# Substitutions in a minibinder against a histidine kinase

Target, a histidine kinase (possibly a single domain of it): MNQIDPALDFSTVIASTVHDMKNSLAMLMQAHSQWLARLPQSQREGAEQGVIDFEFAHLNGMLVQLLGLYKLGVNQLPLQPAYHELDDFIEAQLAAHQEVFASRGIIATYEVDPLSPLGFFDRELVASVLANCINNAIRYARESLLITVSDEAGQLVLSINDDGDGYPAQMLERQADYVQGIHHSSGSTGLGLYFANRIAALHQRNGVEGRTEISNGGPLGGGVFSLYLP

Starting binder: SIFLQDYINFLLQNTDKDDFRNMSKKERKEFLEAMLKAAKKLQKKRKKRGEGDSADDEFLDRLESDEDFQEELFDAYLN

This is the structural model for those sequences.
């Protein structure tokens, strides 16, 4: 018996609802920015503003992640890879978060291996992964965030490094579970790792799939999130 | 030889030839644009160090605008 696919009806509701939420959030962000622009400079800064800016970026990242995960589940997320100049790509990601960095007192920098200036990936999907990972790094960072891009054994590696306390040991031990969708009370961080790993795995070359990895230490001594693209 | 031509050839040599053969015309245009961005950024750094040459600028301008020259470059890479 052929039945109407409930995922199509539910997918329309979910996509429309997420779209409306993103639009409402964007309008709130713009209204808030305009309100701030009318205030004296002394009233535009402070811990409260840093929290507000971070929460706007965090909510936007969660909505992008929710829609992406849903589209993955219904096979509506085709990969559109192309060659990208990596300095330009990373600068764009940092610019998109500049208000959050400024409000939270975070100095964000990047380093690209000059011998590997190009990467082959889906710009929009990888940008969405980086946006969520940058927000996570901002949560743990003390003062600094560093994005590094290099070639490791023929794979492009994009890493987000912070100077905070790093990931809990339990999360590092269970990261294989989180990237496979086996959740052990990890909350939104575990779901974010799952999303990132699914986007990475869409990128495939010569039987090698993209992947993600979390670790501690790195150049800033804090948490490290790494995205491997073949 | 022209320095940035050697650089563009270096970027091509780091690309799998079979992957390049399978690219559409649009995909090759996007790849060329990415290479041009990288080369322009390198030339800007070289000019700040006093190492830039007008021949490099002319090479990049031609590579960006001359489709026959682009095809010659790609054909030389593949053969």
């Amino acid at each position: 018996m052929n039945q109407i696919d409930p995922a199509l009806d539910f997918s329309t509701v979910i996509a429309s609802t997420v779209h409306d939420m993103k639009n409402s959030l964007a309008m709130l962000m713009q209204a808030h920015s305009q309100w701030l622009a009318r205030l004296p400079q002394s009233q535009r800064e402070g811990a409260e503003q840093g929290v507000i800016d971070f929460e706007f970026a965090h909510l936007n990242g969660m909505l992008v992640q929710l829609l992406g995960l849903y589209k993955l589940g219904v096979n509506q997320l085709p990969l559109q890879p192309a060659y990208h100049e990596l300095d330009d790509f990373i600068e764009a990601q940092l610019a998109a978060h500049q208000e959050v960095f400024a409000s939270r007192g975070i100095i964000a920098t990047y380093e690209v291996d000059p011998l590997s200036p190009l990467g082959f990936f889906d710009r929009e999907l990888v940008a969405s992964v980086l946006a969520n990972c940058i927000n996570n790094a901002i949560r743990y960072a003390r003062e600094s965030l560093l994005i590094t891009v290099s070639d490791e054994a023929g794979q492009l590696v994009l890493s987000i490094n912070d100077d905070g306390d790093g990931y809990p040991a339990q999360m590092l031990e269970r990261q294989a579970d989180y990237v496979q969708g086996i959740h052990h009370s990890s909350g939104s961080t575990g779901l974010g790792l799952y999303f990132a790993n699914r986007i990475a795995a869409l990128h495939q070359r010569n039987g090698v799939e993209g992947r993600t990895e979390i670790s501690n230490g790195g150049p800033l001594g804090g948490g490290v999130f790494s995205l491997y693209l073949p | 030889s022209i320095f940035l031509q050697d650089y563009i050839n270096f970027l091509l040599q780091n690309t799998d030839k079979d992957d390049f053969r399978n690219m559409s015309k649009k995909e090759r245009k996007e790849f060329l644009e990415a290479m041009l961005k990288a080369a322009k950024k390198l030339q800007k750094k070289r000019k700040k160090r006093g190492e830039g040459d007008s021949a490099d600028d002319e090479f990049l301008d031609r590579l960006e605008s001359d489709e026959d020259f682009q095809e010659e470059l790609f054909d030389a890479y593949l053969n």

All structures and binding outcomes described here were predicted computationally, and none was measured.

1. The first design made the substitution D16->N in a binder loop, where the aspartate had no consistent contact with the target. The variant was predicted to engage the target about as strongly as the baseline, which at this point was the starting binder. N16 made no lasting contact either, so the charge on this side chain probably mattered little. D16 was retained.

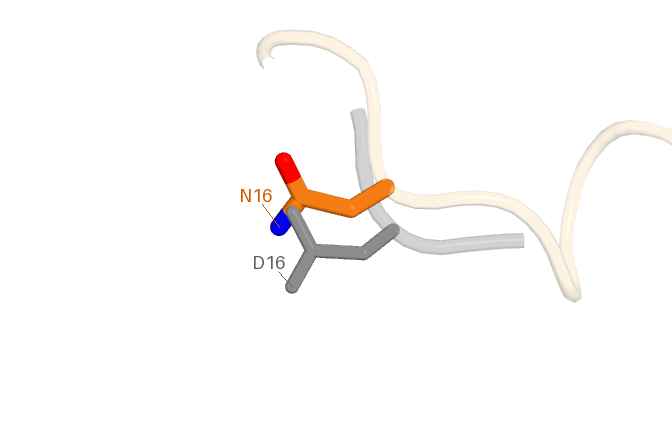
D16->N, with the old side chain in gray and the new one in orange; target residues, blue in the close-ups, are too distant to appear here. Each close-up shows one of several predicted models, with close polar atoms joined by dashes; the description keeps to bonds found in a majority of the models.

2. A34->Y changed a small residue in the binder's third helix that lay against target Y83 and H84, both on a strand. The prediction was a large setback. The variant could not be placed reliably on the target, so its contacts were unknown. A plausible inference is that the broad, rigid ring did not fit where a methyl group had sat. The baseline was unchanged.

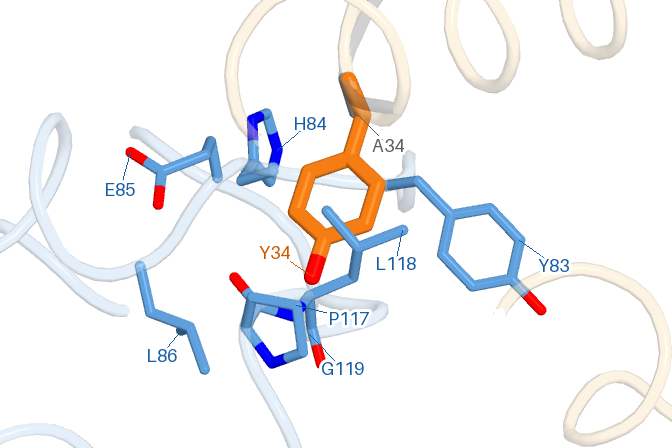
A34->Y, laid onto the earlier design's pose, among target residues Y83 to L86 and P117 to G119.

3. A34->M replaced the same alanine, next to target Y83 and H84. The computed result placed it above the baseline. M34 kept both neighbors and also reached target E85 and L118. Elsewhere, the binder's D16 backbone and D19 gained hydrogen bonds to target Y83, and D19 also packed against it, while binder K41 stopped packing against E85. Methionine is nonpolar and flexible, so it probably filled space that alanine left empty without demanding the room of a ring. This design became the baseline.

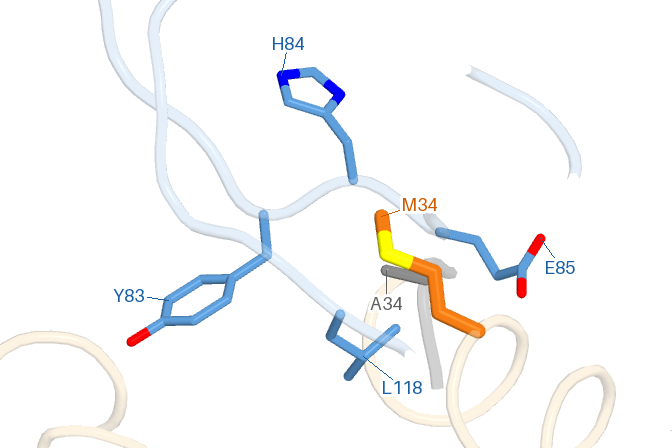
A34->M with target Y83, H84, E85 and L118.

4. D19->L altered a residue in the binder's second helix that hydrogen-bonded to target Y83, rested against Y83 and F120, and formed a salt bridge with R205. Predicted binding went down. L19 touched only F120. Aromatic neighbors can make a site look suited to leucine, but here the carboxylate's polar bonds appeared to be worth more than added hydrophobic surface. D19 stayed.

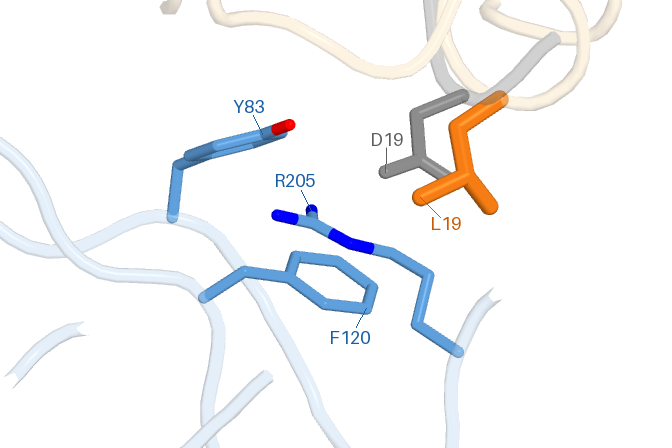
D19->L with target Y83, F120 and R205.

5. K41->A shortened a lysine in the binder's third helix that formed salt bridges with target E85, D87 and D88 and also lay against D87. The variant was expected to bind less strongly than the baseline. A41 had no persistent contact with the target. Binder K37 picked up a salt bridge to E85, but that apparently did not make up for removing a positive charge from this acidic patch. The substitution was dropped.

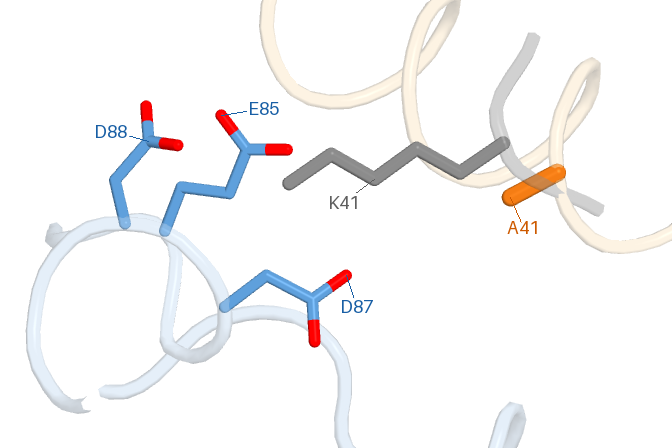
K41->A with target E85, D87 and D88.

6. L11->R was made in the binder's first helix, where the leucine rested on P117 in a target loop. The model pointed to a severe setback and gave no trustworthy bound arrangement. With no contacts to inspect, the reason remained an inference: a long, charged side chain is costly to bury against a nonpolar surface such as proline. The baseline kept its leucine.

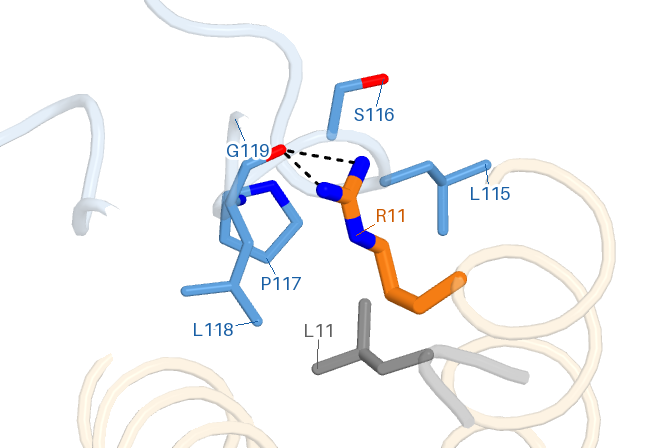
L11->R with target residues L115 to G119.

7. K41->D reversed the charge of the binder lysine that paired with target E85, D87 and D88. The prediction put it far below the baseline. D41 sat close to the like charges of E85 and D87, although binder K37 again gained a salt bridge to E85. Alanine had only removed an attraction, whereas aspartate probably added repulsion, which would explain the larger loss. It was not carried forward.

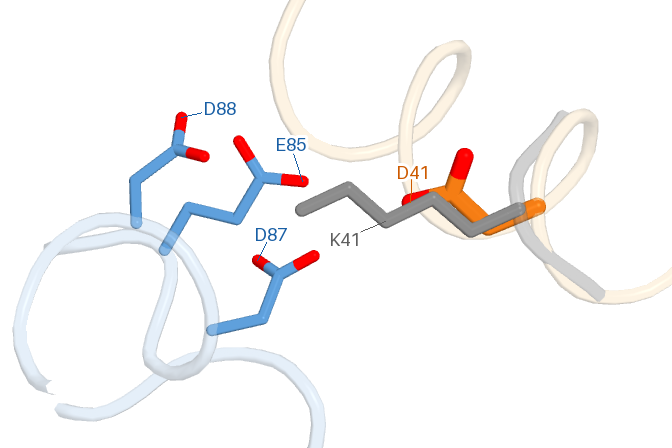
K41->D with target E85, D87 and D88.

8. K41->H put an imidazole ring in place of that same lysine facing target E85, D87 and D88. Modelled binding decreased. H41 lay against D87 and hydrogen-bonded to D88 but formed no salt bridge. Farther away, target Y83 lost its packing with binder T15 and its hydrogen bonds to D19 and the D16 backbone. Histidine is shorter than lysine and mostly uncharged at neutral pH, so it was probably a poor partner for a cluster of carboxylates. The lysine stayed.

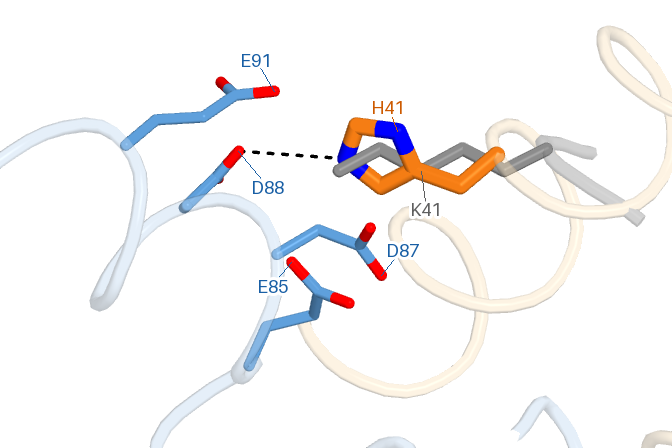
K41->H with target E85, D87, D88 and E91.

9. L11->I exchanged the binder leucine on target P117 for its isomer. The variant was predicted to engage the target more strongly than the baseline. I11 touched L118 as well as P117, though binder A38 lost its contact with P117 and K41 lost its salt bridge to D87. Isoleucine branches closer to the backbone, and that shape may have fitted the loop more closely while remaining nonpolar. The new baseline carried I11 and M34.

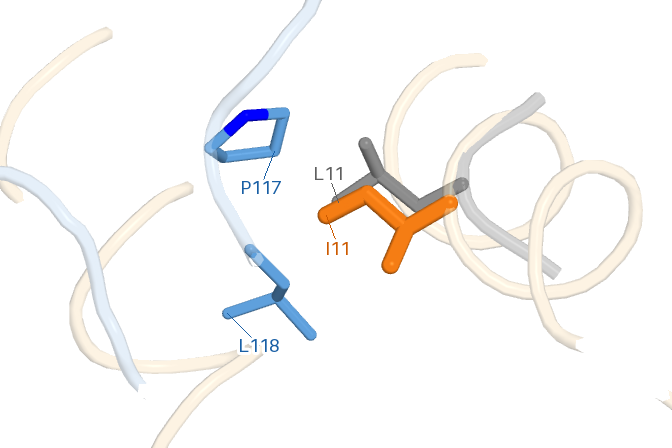
L11->I with target P117 and L118.

10. Y7->F removed the hydroxyl from a tyrosine in the binder's first helix, which hydrogen-bonded to the backbone of target P114 and leaned on P117. By prediction, this was a major setback. F7 still touched P117, but the hydrogen bond was gone. Binder M34 also lost its packing against E85, and K41 its packing against D87. Since the two side chains differ only by the hydroxyl, that bond probably helped hold the binder in position. Y7 was retained.

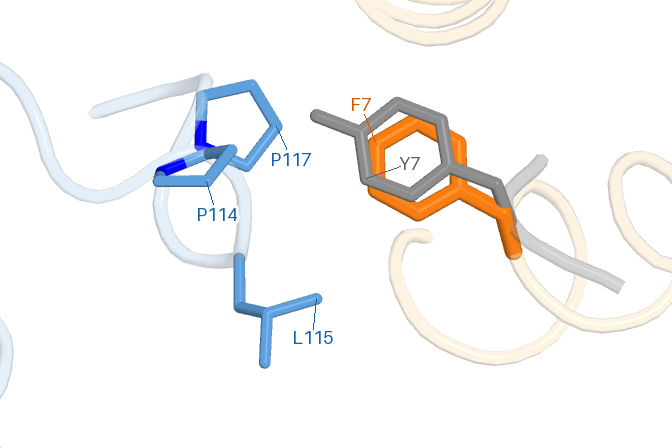
Y7->F with target P114, L115 and P117.

11. K41->R changed the binder lysine that, in the current baseline, formed salt bridges with target E85 and D88 and lay against D87. The calculation placed it above the baseline. R41 preserved those contacts and added a salt bridge to E91, while binder K37 gained packing against E85. Arginine's longer reach and broad guanidinium group probably let it engage more of the acidic patch. R41 joined I11 and M34 in the baseline.

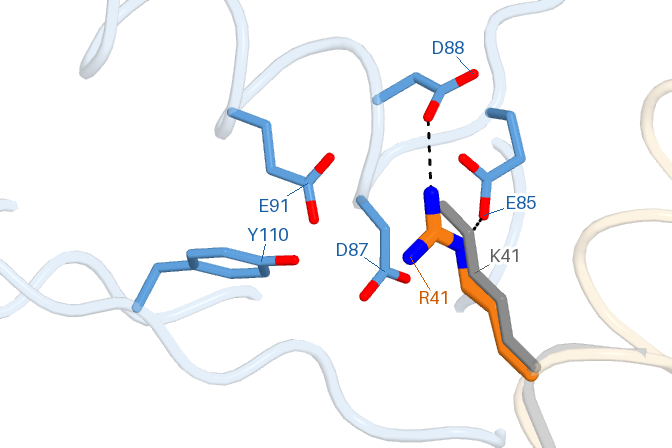
K41->R with target E85, D87, D88, E91 and Y110.

12. M34->L replaced the binder methionine nestled against target Y83, H84, E85 and L118. Predicted binding was essentially unchanged. L34 no longer reached E85 but kept the other neighbors. This suggested that the site accepted a medium-sized nonpolar side chain without needing methionine specifically. The baseline kept M34.

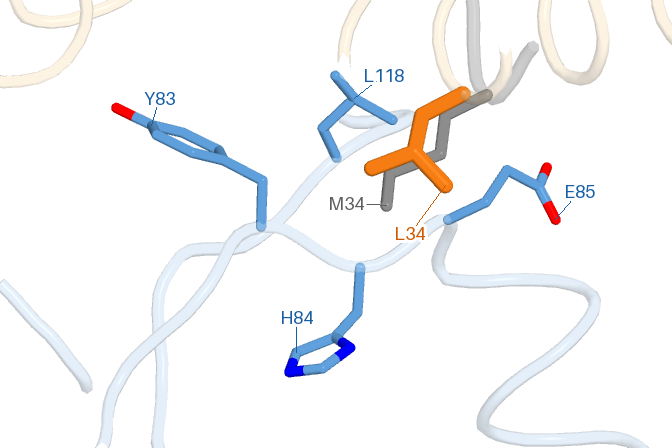
M34->L with target Y83, H84, E85 and L118.

13. R41->E reversed the charge of the binder arginine that paired with target E85, D88 and E91 and rested against D87. The variant was expected to bind far less strongly than the baseline. No dependable complex emerged, so its contacts could not be read. Repulsion from the acidic patch was the likely cause, as with aspartate earlier. R41 stayed.

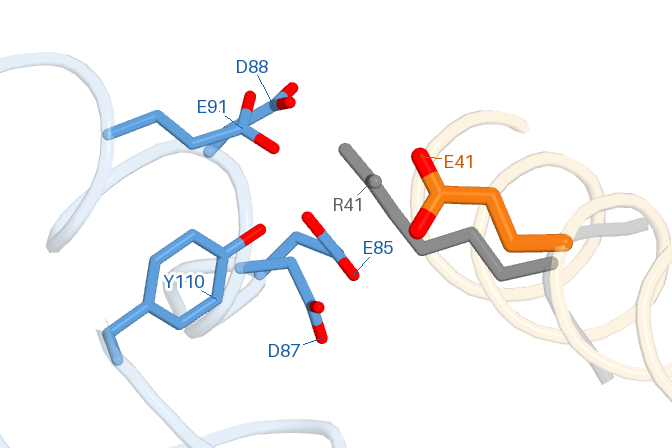
R41->E, laid onto the earlier design's pose, with target E85, D87, D88, E91 and Y110.

14. R41->A cut back the same arginine, the partner of target E85, D87, D88 and E91, to a methyl group. This was predicted to be a large setback. A41 held no stable contact with the target, suggesting that avoiding repulsion was not enough and that the position needed a positive charge. The drop exceeded that for K41->A, perhaps because arginine had contributed more than lysine. The baseline was unchanged.

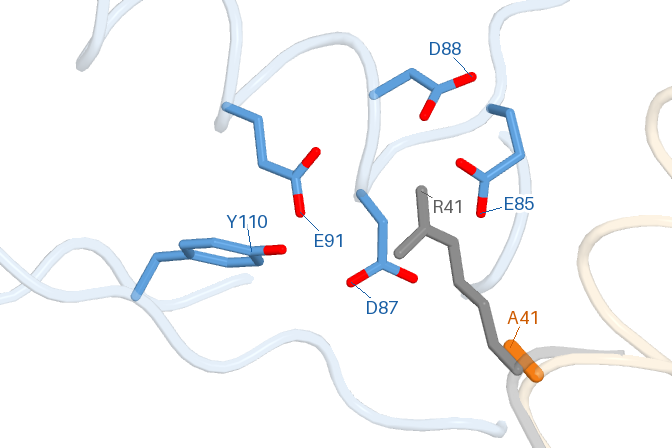
R41->A with target E85, D87, D88, E91 and Y110.

15. T15->L changed a binder loop residue that lay against target Y83. The computed outcome fell below the baseline. L15 still touched Y83, while binder D19 lost its packing against F120. The larger side chain may have shifted the loop and the adjoining helix, but the contacts did not clearly explain the loss. T15 was retained.

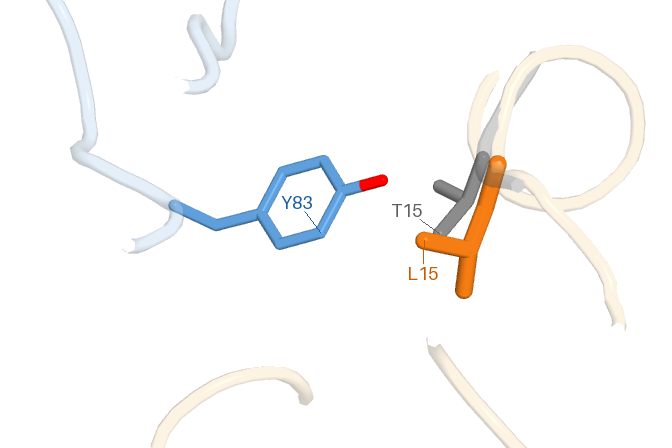
T15->L with target Y83.

The best design overall was design 11, which carried L11->I/A34->M/K41->R. It was predicted to bind far better than the starting binder, and its interface was modelled with confidence.

Final binder: SIFLQDYINFILQNTDKDDFRNMSKKERKEFLEMMLKAAKRLQKKRKKRGEGDSADDEFLDRLESDEDFQEELFDAYLN

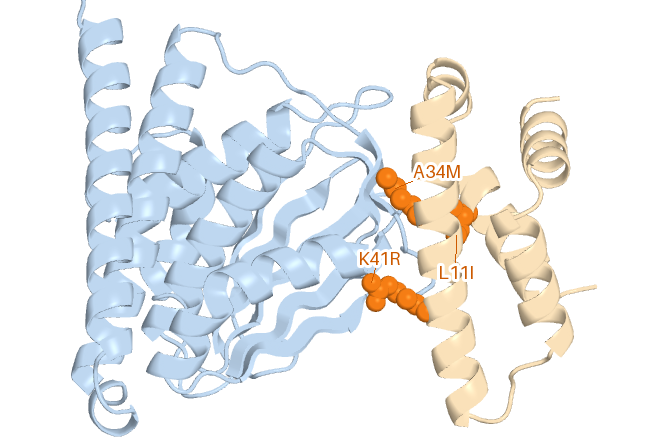
The whole final complex, with the target in pale blue, the binder in pale orange and the side chains that differ from the start as orange spheres.

For the target's acidic patch of E85, D87, D88 and E91, the predictions favored a long, positively charged side chain at binder position 41, with arginine ahead of lysine. Alanine and histidine were disfavored, and acidic residues strongly so. Binder K37 also paired with D88.

Against target Y83, H84 and L118, they favored a medium-sized nonpolar residue at binder position 34, either methionine or leucine. Alanine appeared too small and tyrosine too bulky. On target P117 and L118, binder position 11 did best with isoleucine, ahead of leucine, and very poorly with arginine. Binder F10, M23, F31 and A38 supplied further nonpolar contacts but were never varied.

The predictions also favored keeping the binder's polar anchors: the Y7 hydroxyl on the backbone of target P114, and the D19 carboxylate with target Y83 and R205. Threonine was preferred to leucine at position 15, while position 16 accepted aspartate or asparagine. Nonpolar replacements were best avoided wherever a side chain already made a hydrogen bond or salt bridge to the target.